Side-chain replacements in a minibinder against Helicobacter pylori jhp_0977

The target is the uncharacterized HIT-like protein jhp_0977 from Helicobacter pylori.

Target sequence: MNVFEKIIQGEIPCSKILENERFLSFYDINPKAKVHALVIPKQSIQDFNGITPELMAQMTSFIFEVVEKLGIKEKGYKLLTNVGKNAGQEVMHLHFHILSGDKH

Starting binder sequence: SYPIAQIPNKTSAELRELSRQNRRDIAKLKRLLEEGAGEDEEYVRAALRFNQEVFEAYMEELRRRRENGEDDDQ

Modelled complex:
Amino acid sequence: MNVFEKIIQGEIPCSKILENERFLSFYDINPKAKVHALVIPKQSIQDFNGITPELMAQMTSFIFEVVEKLGIKEKGYKLLTNVGKNAGQEVMHLHFHILSGDKH
Amino acid sequence: SYPIAQIPNKTSAELRELSRQNRRDIAKLKRLLEEGAGEDEEYVRAALRFNQEVFEAYMEELRRRRENGEDDDQ
Repeated sequence: MNVFEKIIQGEIPCSKILENERFLSFYDINPKAKVHALVIPKQSIQDFNGITPELMAQMTSFIFEVVEKLGIKEKGYKLLTNVGKNAGQEVMHLHFHILSGDKH
Repeated sequence: SYPIAQIPNKTSAELRELSRQNRRDIAKLKRLLEEGAGEDEEYVRAALRFNQEVFEAYMEELRRRRENGEDDDQ
């Protein structure tokens, strides 16, 4: 069970932004931007290759809610997910990064 | 970090509540290290450091507001 799965189970605390039955969002503890949040499905999925269109549609709605709560819709943000270690994925649980602003 | 950057947008009451949540999370992270975090030790130590920095920033701003008569509870 990886660290994100332990966070989902409540074994490791996180700085929660938003949560529903299927998704969780929390702040990255090593931020690379002024705003750096993660969005993860509670379902164990290794990376973007394992997503279904139905799950992605629901995740998209959740991401919009996170962006609204963070107040970054008008300012703009980067949305990305790394697939595989060669692309920089370090935790093998699907996660999207939401990044906005300079790190200052 | 974003939690610290949001401090100007928070009332003193909100900052006090956030600091209480930080303190609870810090205590839990310390317990995880005492029990042995195994492969998660590096993450738990980073999370502890992150939460401690945020807690200190909350407390410093609350102190600054009190000293300057700027307590803005609503």

All structures and outcomes described here come from computation, not from experimental measurement.

(1) Annotation for the binder replacements p.Pro3Gln and p.Asn51Phe: predicted to enhance affinity over the starting design. In binder helix 1, Gln3 keeps the proline's contact with target Tyr27 and adds a hydrogen bond to target Ser15. In helix 3, Asn51 only grazes that serine, whereas Phe51 lies against target Pro13, Cys14 and Ser15. Added burial, the new bond or both may outweigh the loss of a backbone hydrogen bond between binder Tyr2 and target Lys34. This variant becomes the current lead.

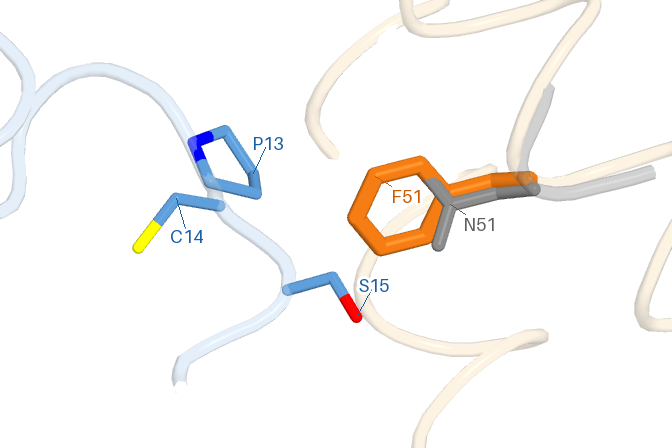
Binder p.Asn51Phe beside target Pro13, Cys14 and Ser15, with the old side chain gray, the new one orange and target residues blue. Here and below, any dashes link polar atoms that lie close in one sampled model; the description keeps to bonds found in a majority of the models.

(2) The p.Leu32Met, p.Tyr43Val variant is expected to lose much affinity relative to the current lead. Binder Tyr43 spans a hydrophobic patch formed by target Val3, Ile7, Ile12 and Ile29, of which the short valine reaches only Val3. In helix 2, Met32 merely brushes target Glu11 and Ile12, where leucine rests against Ile12. Poorer nonpolar coverage is the likely cause, although either replacement could dominate. Neither is kept.

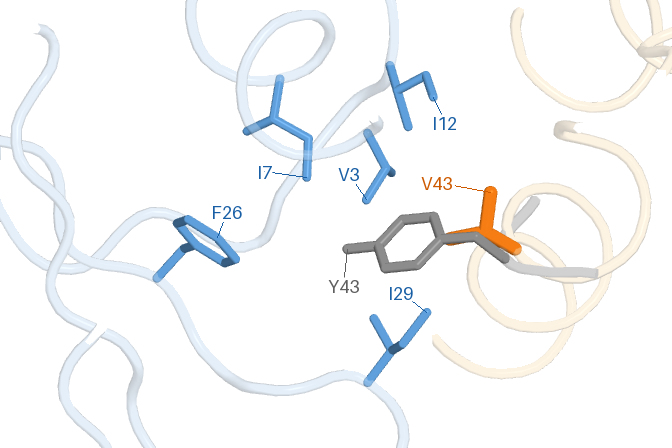
Binder p.Tyr43Val with target Val3, Ile7, Ile12, Phe26 and Ile29.

(3) Assessed for target binding, the p.Gln3Val, p.Lys28Asn variant is modelled to bind about as strongly as the current lead, which stays in place. Val3 still touches target Tyr27 but cannot hydrogen-bond to Ser15. Asn28 gives up the lysine's bond to the target Gly10 backbone and its contacts with Glu11 and Pro13. These interactions may contribute little, or be offset as binder Tyr2 meets target Lys34 and binder Phe50 meets target Ser15.

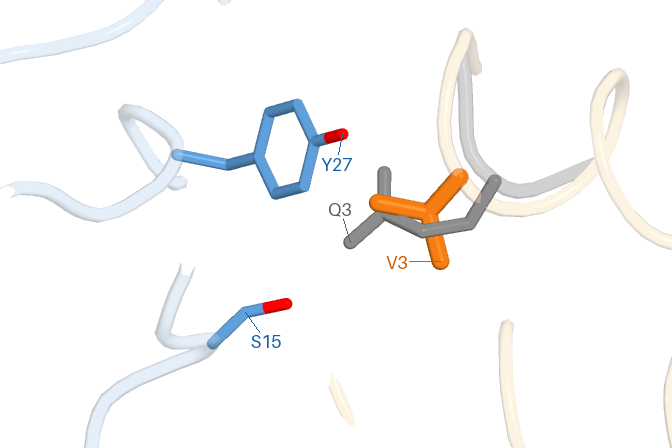
Binder p.Gln3Val with target Ser15 and Tyr27.

(4) Annotation for p.Asp40Tyr with p.Ala47Tyr: predicted to reduce affinity sharply. Tyr40 trades the aspartate's salt bridge with target Lys6 for a hydrogen bond to the Met1 backbone and contacts with Asn2 and Val3. Tyr47 touches target Cys14 as well as Ile29. Meanwhile, binder Tyr2 loses target Val35 and Leu70, and binder Gln3 loses target Tyr27, suggesting that added bulk on helix 3 disturbs the seating of helix 1. The variant is discarded.

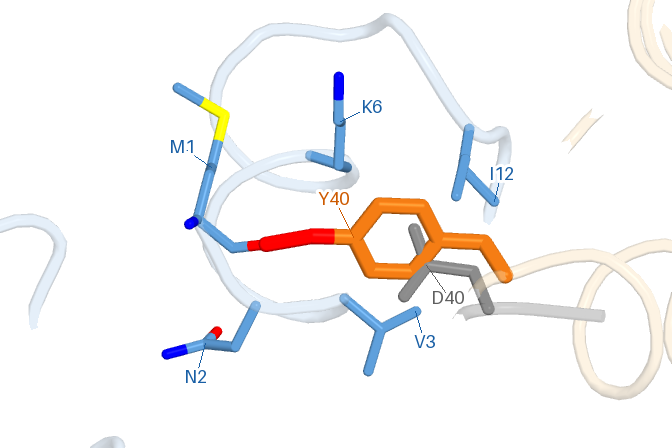
Binder p.Asp40Tyr with target Met1, Asn2, Val3, Lys6 and Ile12.

(5) The p.Gln3Ile, p.Tyr43Phe variant is expected to keep roughly the affinity of the current lead and is not adopted. Phe43 covers the same target residues as tyrosine, namely Val3, Ile7, Ile12 and Ile29, so the ring appears to matter more than its hydroxyl. Ile3 stays against target Tyr27 without the hydrogen bond to Ser15.

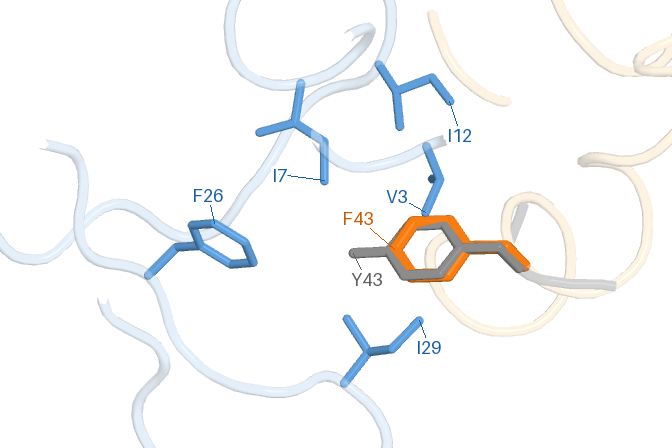
Binder p.Tyr43Phe with target Val3, Ile7, Ile12, Phe26 and Ile29.

(6) Target binding by the p.Tyr2Gly, p.Phe50Tyr variant is computed to be about as strong as that of the current lead. Removing the Tyr2 side chain ends its packing against target Tyr27 and Val35 and its bond to the Leu70 backbone. However, Gly2 forms a backbone hydrogen bond with target Lys34, and binder Gln6 takes over the bond to Leu70, which may compensate. Tyr50, like phenylalanine, rests on target Ile29. Neither replacement is retained.

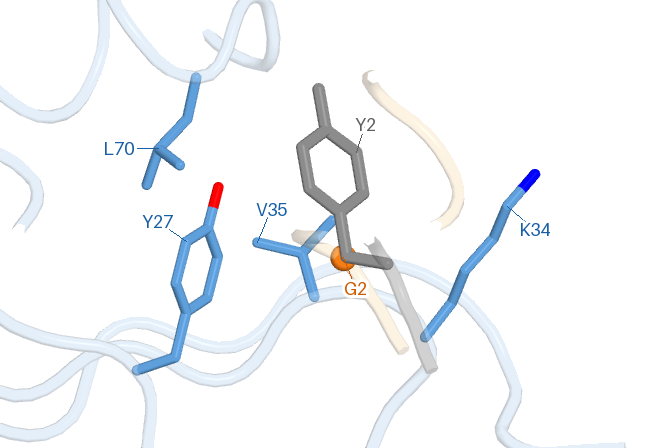
Binder p.Tyr2Gly with target Tyr27, Lys34, Val35 and Leu70.

(7) Annotation for p.Phe50Arg with p.Phe51Ile: approximately neutral for predicted affinity. Ile51 gives up the ring's coverage of target Pro13 and Cys14 and scarcely reaches Ser15. Arg50 replaces packing against target Ile29 with a hydrogen bond to its backbone, and also meets target Pro31. A gain at one position may mask a loss at the other. The current lead stands.

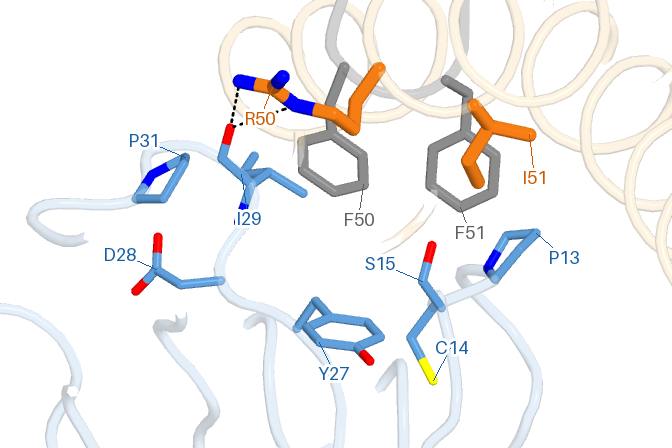
Binder p.Phe50Arg and p.Phe51Ile with target residues including Pro13, Cys14, Ser15, Ile29 and Pro31.

(8) The p.Leu32Arg, p.Phe50Ile variant is predicted to lose affinity and is set aside. Arg32 retains the leucine's contact with target Ile12 but brings its positive charge close to target Lys6. Ile50 remains on target Ile29, while binder Phe51 loses target Ser15. Repulsion from Lys6 is a plausible cause, though its effect cannot be separated from the change at position 50.

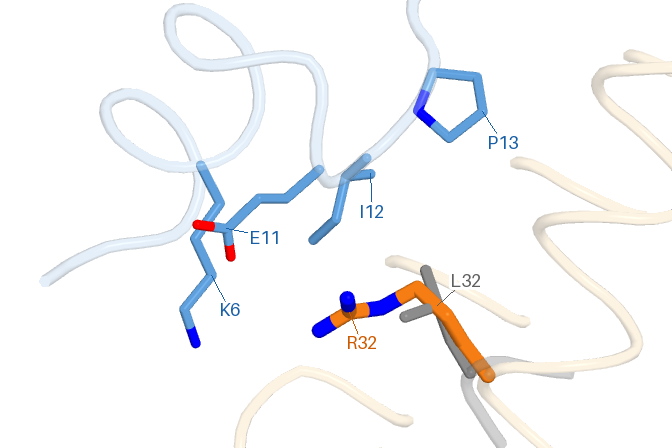
Binder p.Leu32Arg with target Lys6, Glu11, Ile12 and Pro13.

(9) Assessed against the target, the p.Leu32Lys, p.Phe50Met variant is modelled to bind about as well as the current lead, which is retained. Lys32 keeps the contact with target Ile12 and forms a salt bridge with Glu11, while Met50 preserves packing against target Ile29. A positive charge at binder position 32 thus seems tolerable when it pairs with target Glu11 instead of approaching Lys6.

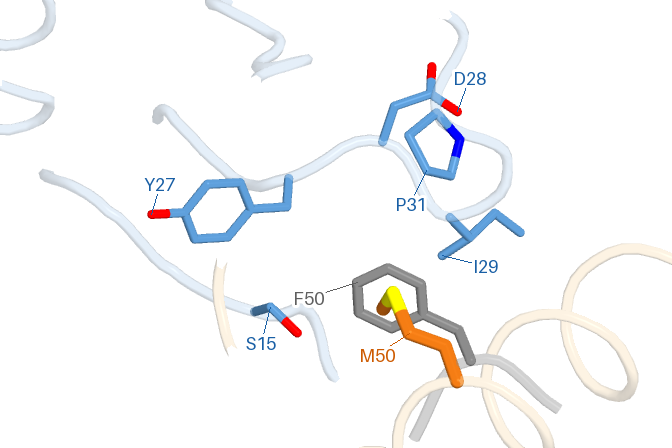
Binder p.Phe50Met with target Ser15, Tyr27, Asp28, Ile29 and Pro31.

(10) Annotation for p.Gln3Leu with p.Tyr43Met: predicted to reduce affinity greatly. Met43 reaches target Val3, Ile12 and Ile29 but misses Ile7, and binder Asp40 loses its packing against target Lys6 and Ile12. Leu3 keeps only target Tyr27, as valine and isoleucine do in neutral variants. Loss of the ring at position 43 is therefore the likelier cause. The variant is dropped.

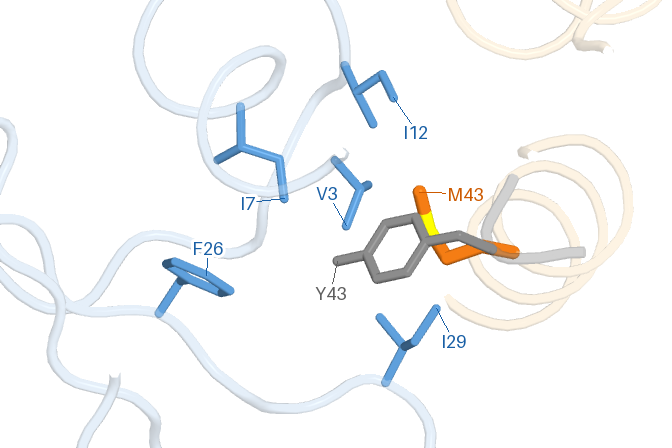
Binder p.Tyr43Met with target Val3, Ile7, Ile12, Phe26 and Ile29.

(11) The p.Asp25Glu, p.Leu29Trp variant is expected to suffer a large loss of affinity and is not kept. In the current lead, Asp25 and Leu29 of helix 2 both sit against target Pro13. Larger side chains may not fit there, but the variant cannot be placed reliably on the target, so no new contacts are available to explain the result.

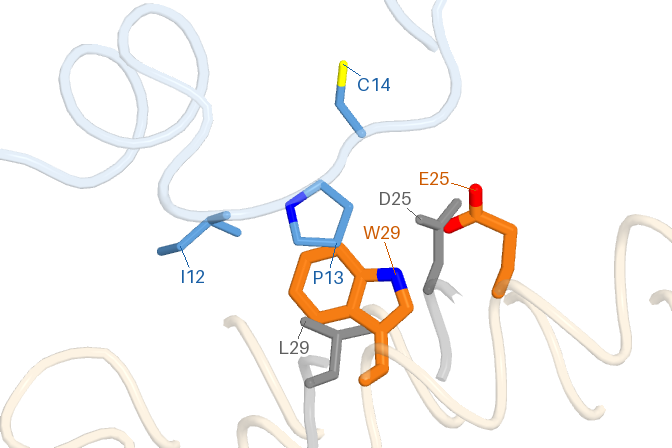
Binder p.Leu29Trp and p.Asp25Glu with target Ile12, Pro13 and Cys14.

(12) Target binding by the p.Asn22Tyr, p.Phe50Asn variant is computed to be stronger than that of the current lead. Asn22 has no lasting target contact, whereas the longer Tyr22 hydrogen-bonds to target Ser15 as binder Gln3 releases it. Asn50 still lies against target Ile29, so that contact needs no ring. The new reach from helix 2 may account for the gain, but neither replacement is tested alone. Both enter the current lead.

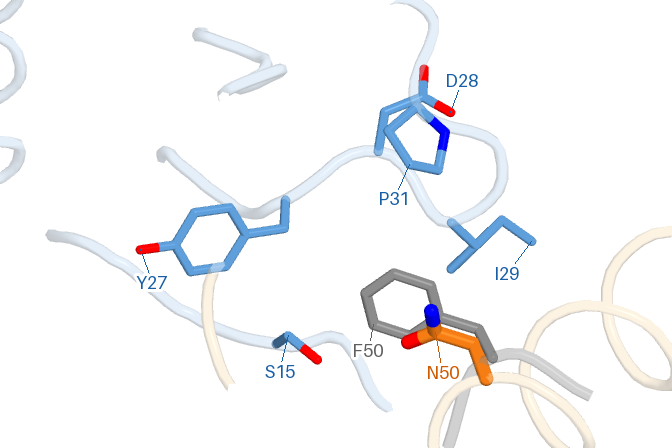
Binder p.Phe50Asn with target Ser15, Tyr27, Asp28, Ile29 and Pro31.

(13) Annotation for p.Tyr2Met with p.Tyr43Met: predicted to reduce affinity. Met2 holds target Tyr27 and Val35 but loses Lys34 and the hydrogen bond to the Leu70 backbone. Met43 retains only Ile12 of the target's hydrophobic patch, and the bond to target Ser15 passes from binder Tyr22 back to Gln3. Thinner packing at either replaced position could be responsible. The current lead is unchanged.

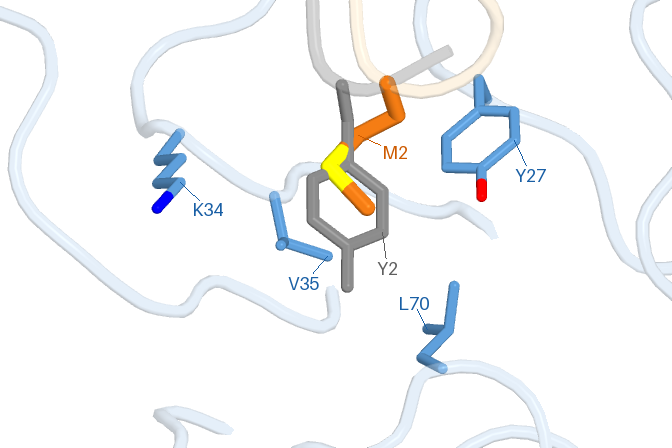
Binder p.Tyr2Met with target Tyr27, Lys34, Val35 and Leu70.

(14) The p.Val54Ile, p.Asp73Asn variant is expected to gain a little affinity and becomes the current lead. Neither position 54 in helix 3 nor position 73 in the terminal loop touches the target consistently, before or after replacement. Binder Gln3 regains its hydrogen bond to target Ser15, but the contacts offer no direct explanation for the small gain.

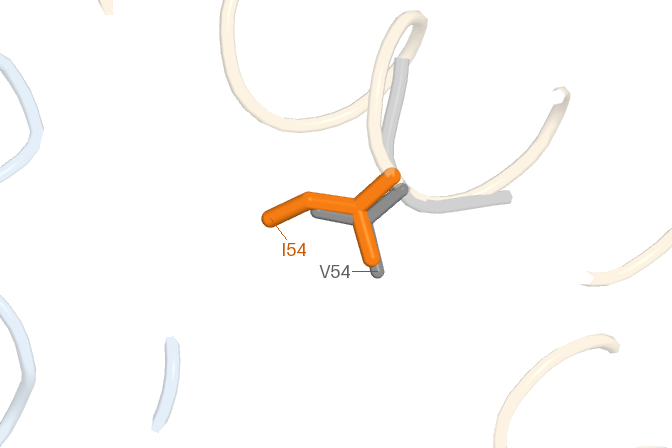
Binder p.Val54Ile, with no target residue near enough to be drawn.

(15) Assessed for target binding, the p.Gln3Tyr, p.Tyr43Met variant is modelled to bind far more weakly than the current lead and is discarded. Met43 misses target Ile7 and Ile29. Tyr3 lies against target Ser15 and Tyr27 and bonds to the Lys16 backbone instead of Ser15, while binder Tyr2 loses target Lys34, Val35 and Leu70. Incomplete coverage of the hydrophobic patch is again a likely cause, perhaps compounded by disturbance of helix 1.

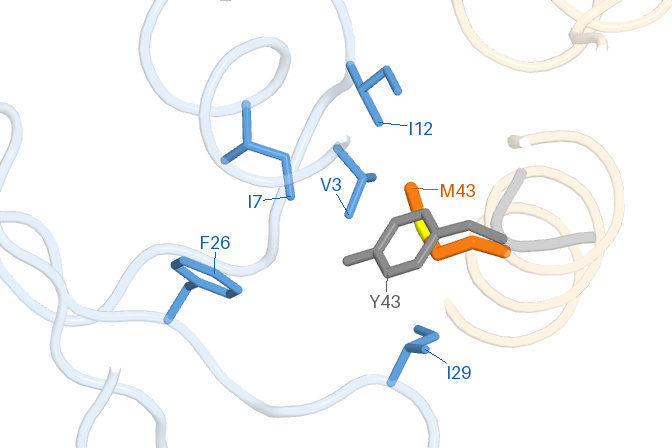
Binder p.Tyr43Met with target Val3, Ile7, Ile12, Phe26 and Ile29.

(16) Annotation for p.Ser1Asn with p.Asp40Phe: approximately neutral for predicted affinity. Neither residue at binder position 1 engages the target steadily. Phe40 forfeits the salt bridge but still touches target Lys6 and Ile12 and adds Asn2 and Val3, so packing may substitute for charge pairing. Tolerance of this ring points tentatively to p.Ala47Tyr as the main liability in variant 4. Neither replacement is carried forward.

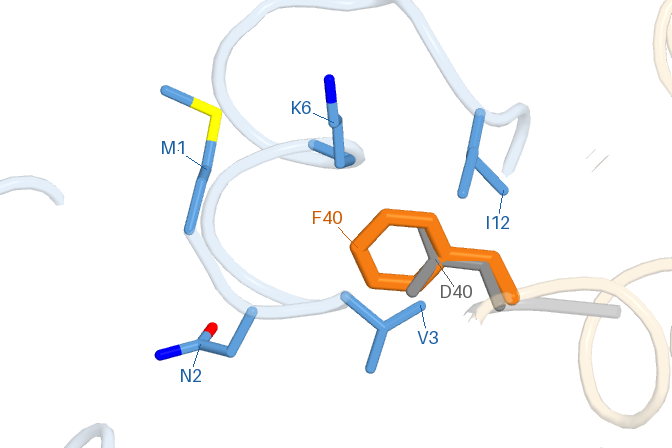
Binder p.Asp40Phe with target Met1, Asn2, Val3, Lys6 and Ile12.

The best design overall is variant 14, which carries p.Pro3Gln, p.Asn22Tyr, p.Phe50Asn, p.Asn51Phe, p.Val54Ile and p.Asp73Asn. Its interface is modelled with confidence, and its predicted binding is far better than that of the starting design.

Final binder sequence: SYQIAQIPNKTSAELRELSRQYRRDIAKLKRLLEEGAGEDEEYVRAALRNFQEIFEAYMEELRRRRENGEDDNQ

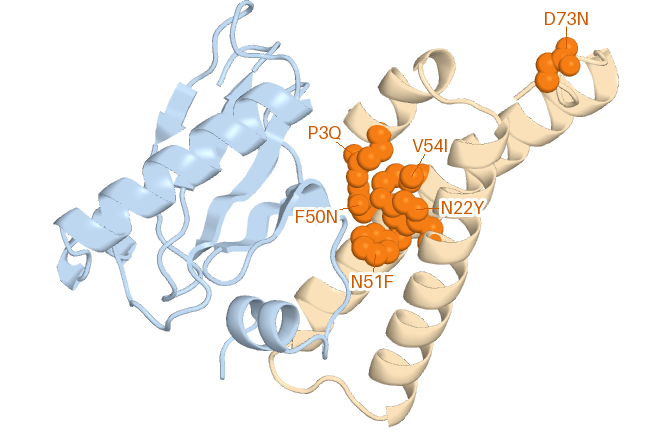
The final complex, with the target pale blue, the binder pale orange and side chains that differ from the start as orange spheres.

The predictions most consistently favor an aromatic ring, tyrosine or phenylalanine, at binder position 43, spanning target Val3, Ile7, Ile12 and Ile29. Every variant with valine or methionine there fares worse, although each carries a second replacement. The clearer gains accompany new contacts along target Pro13 to Ser15, with phenylalanine at binder position 51 and hydrogen-bonding side chains at positions 22 and 3. Binder Asp25 and Leu29 are best left as they are against target Pro13.

Elsewhere the predictions allow more choice. Binder Tyr2 and Gln3 cover the region around target Tyr27, yet glycine at 2 and valine or isoleucine at 3 occur in neutral variants. Position 50 accepts varied chemistry beside target Ile29, position 40 accepts aspartate or phenylalanine beside target Lys6, and position 32 accepts leucine or lysine against target Ile12. On the evidence of paired replacements, the predictions disfavor removing the ring at 43, placing a bulky residue at 47, enlarging 25 and 29 together, and directing a positive charge toward target Lys6.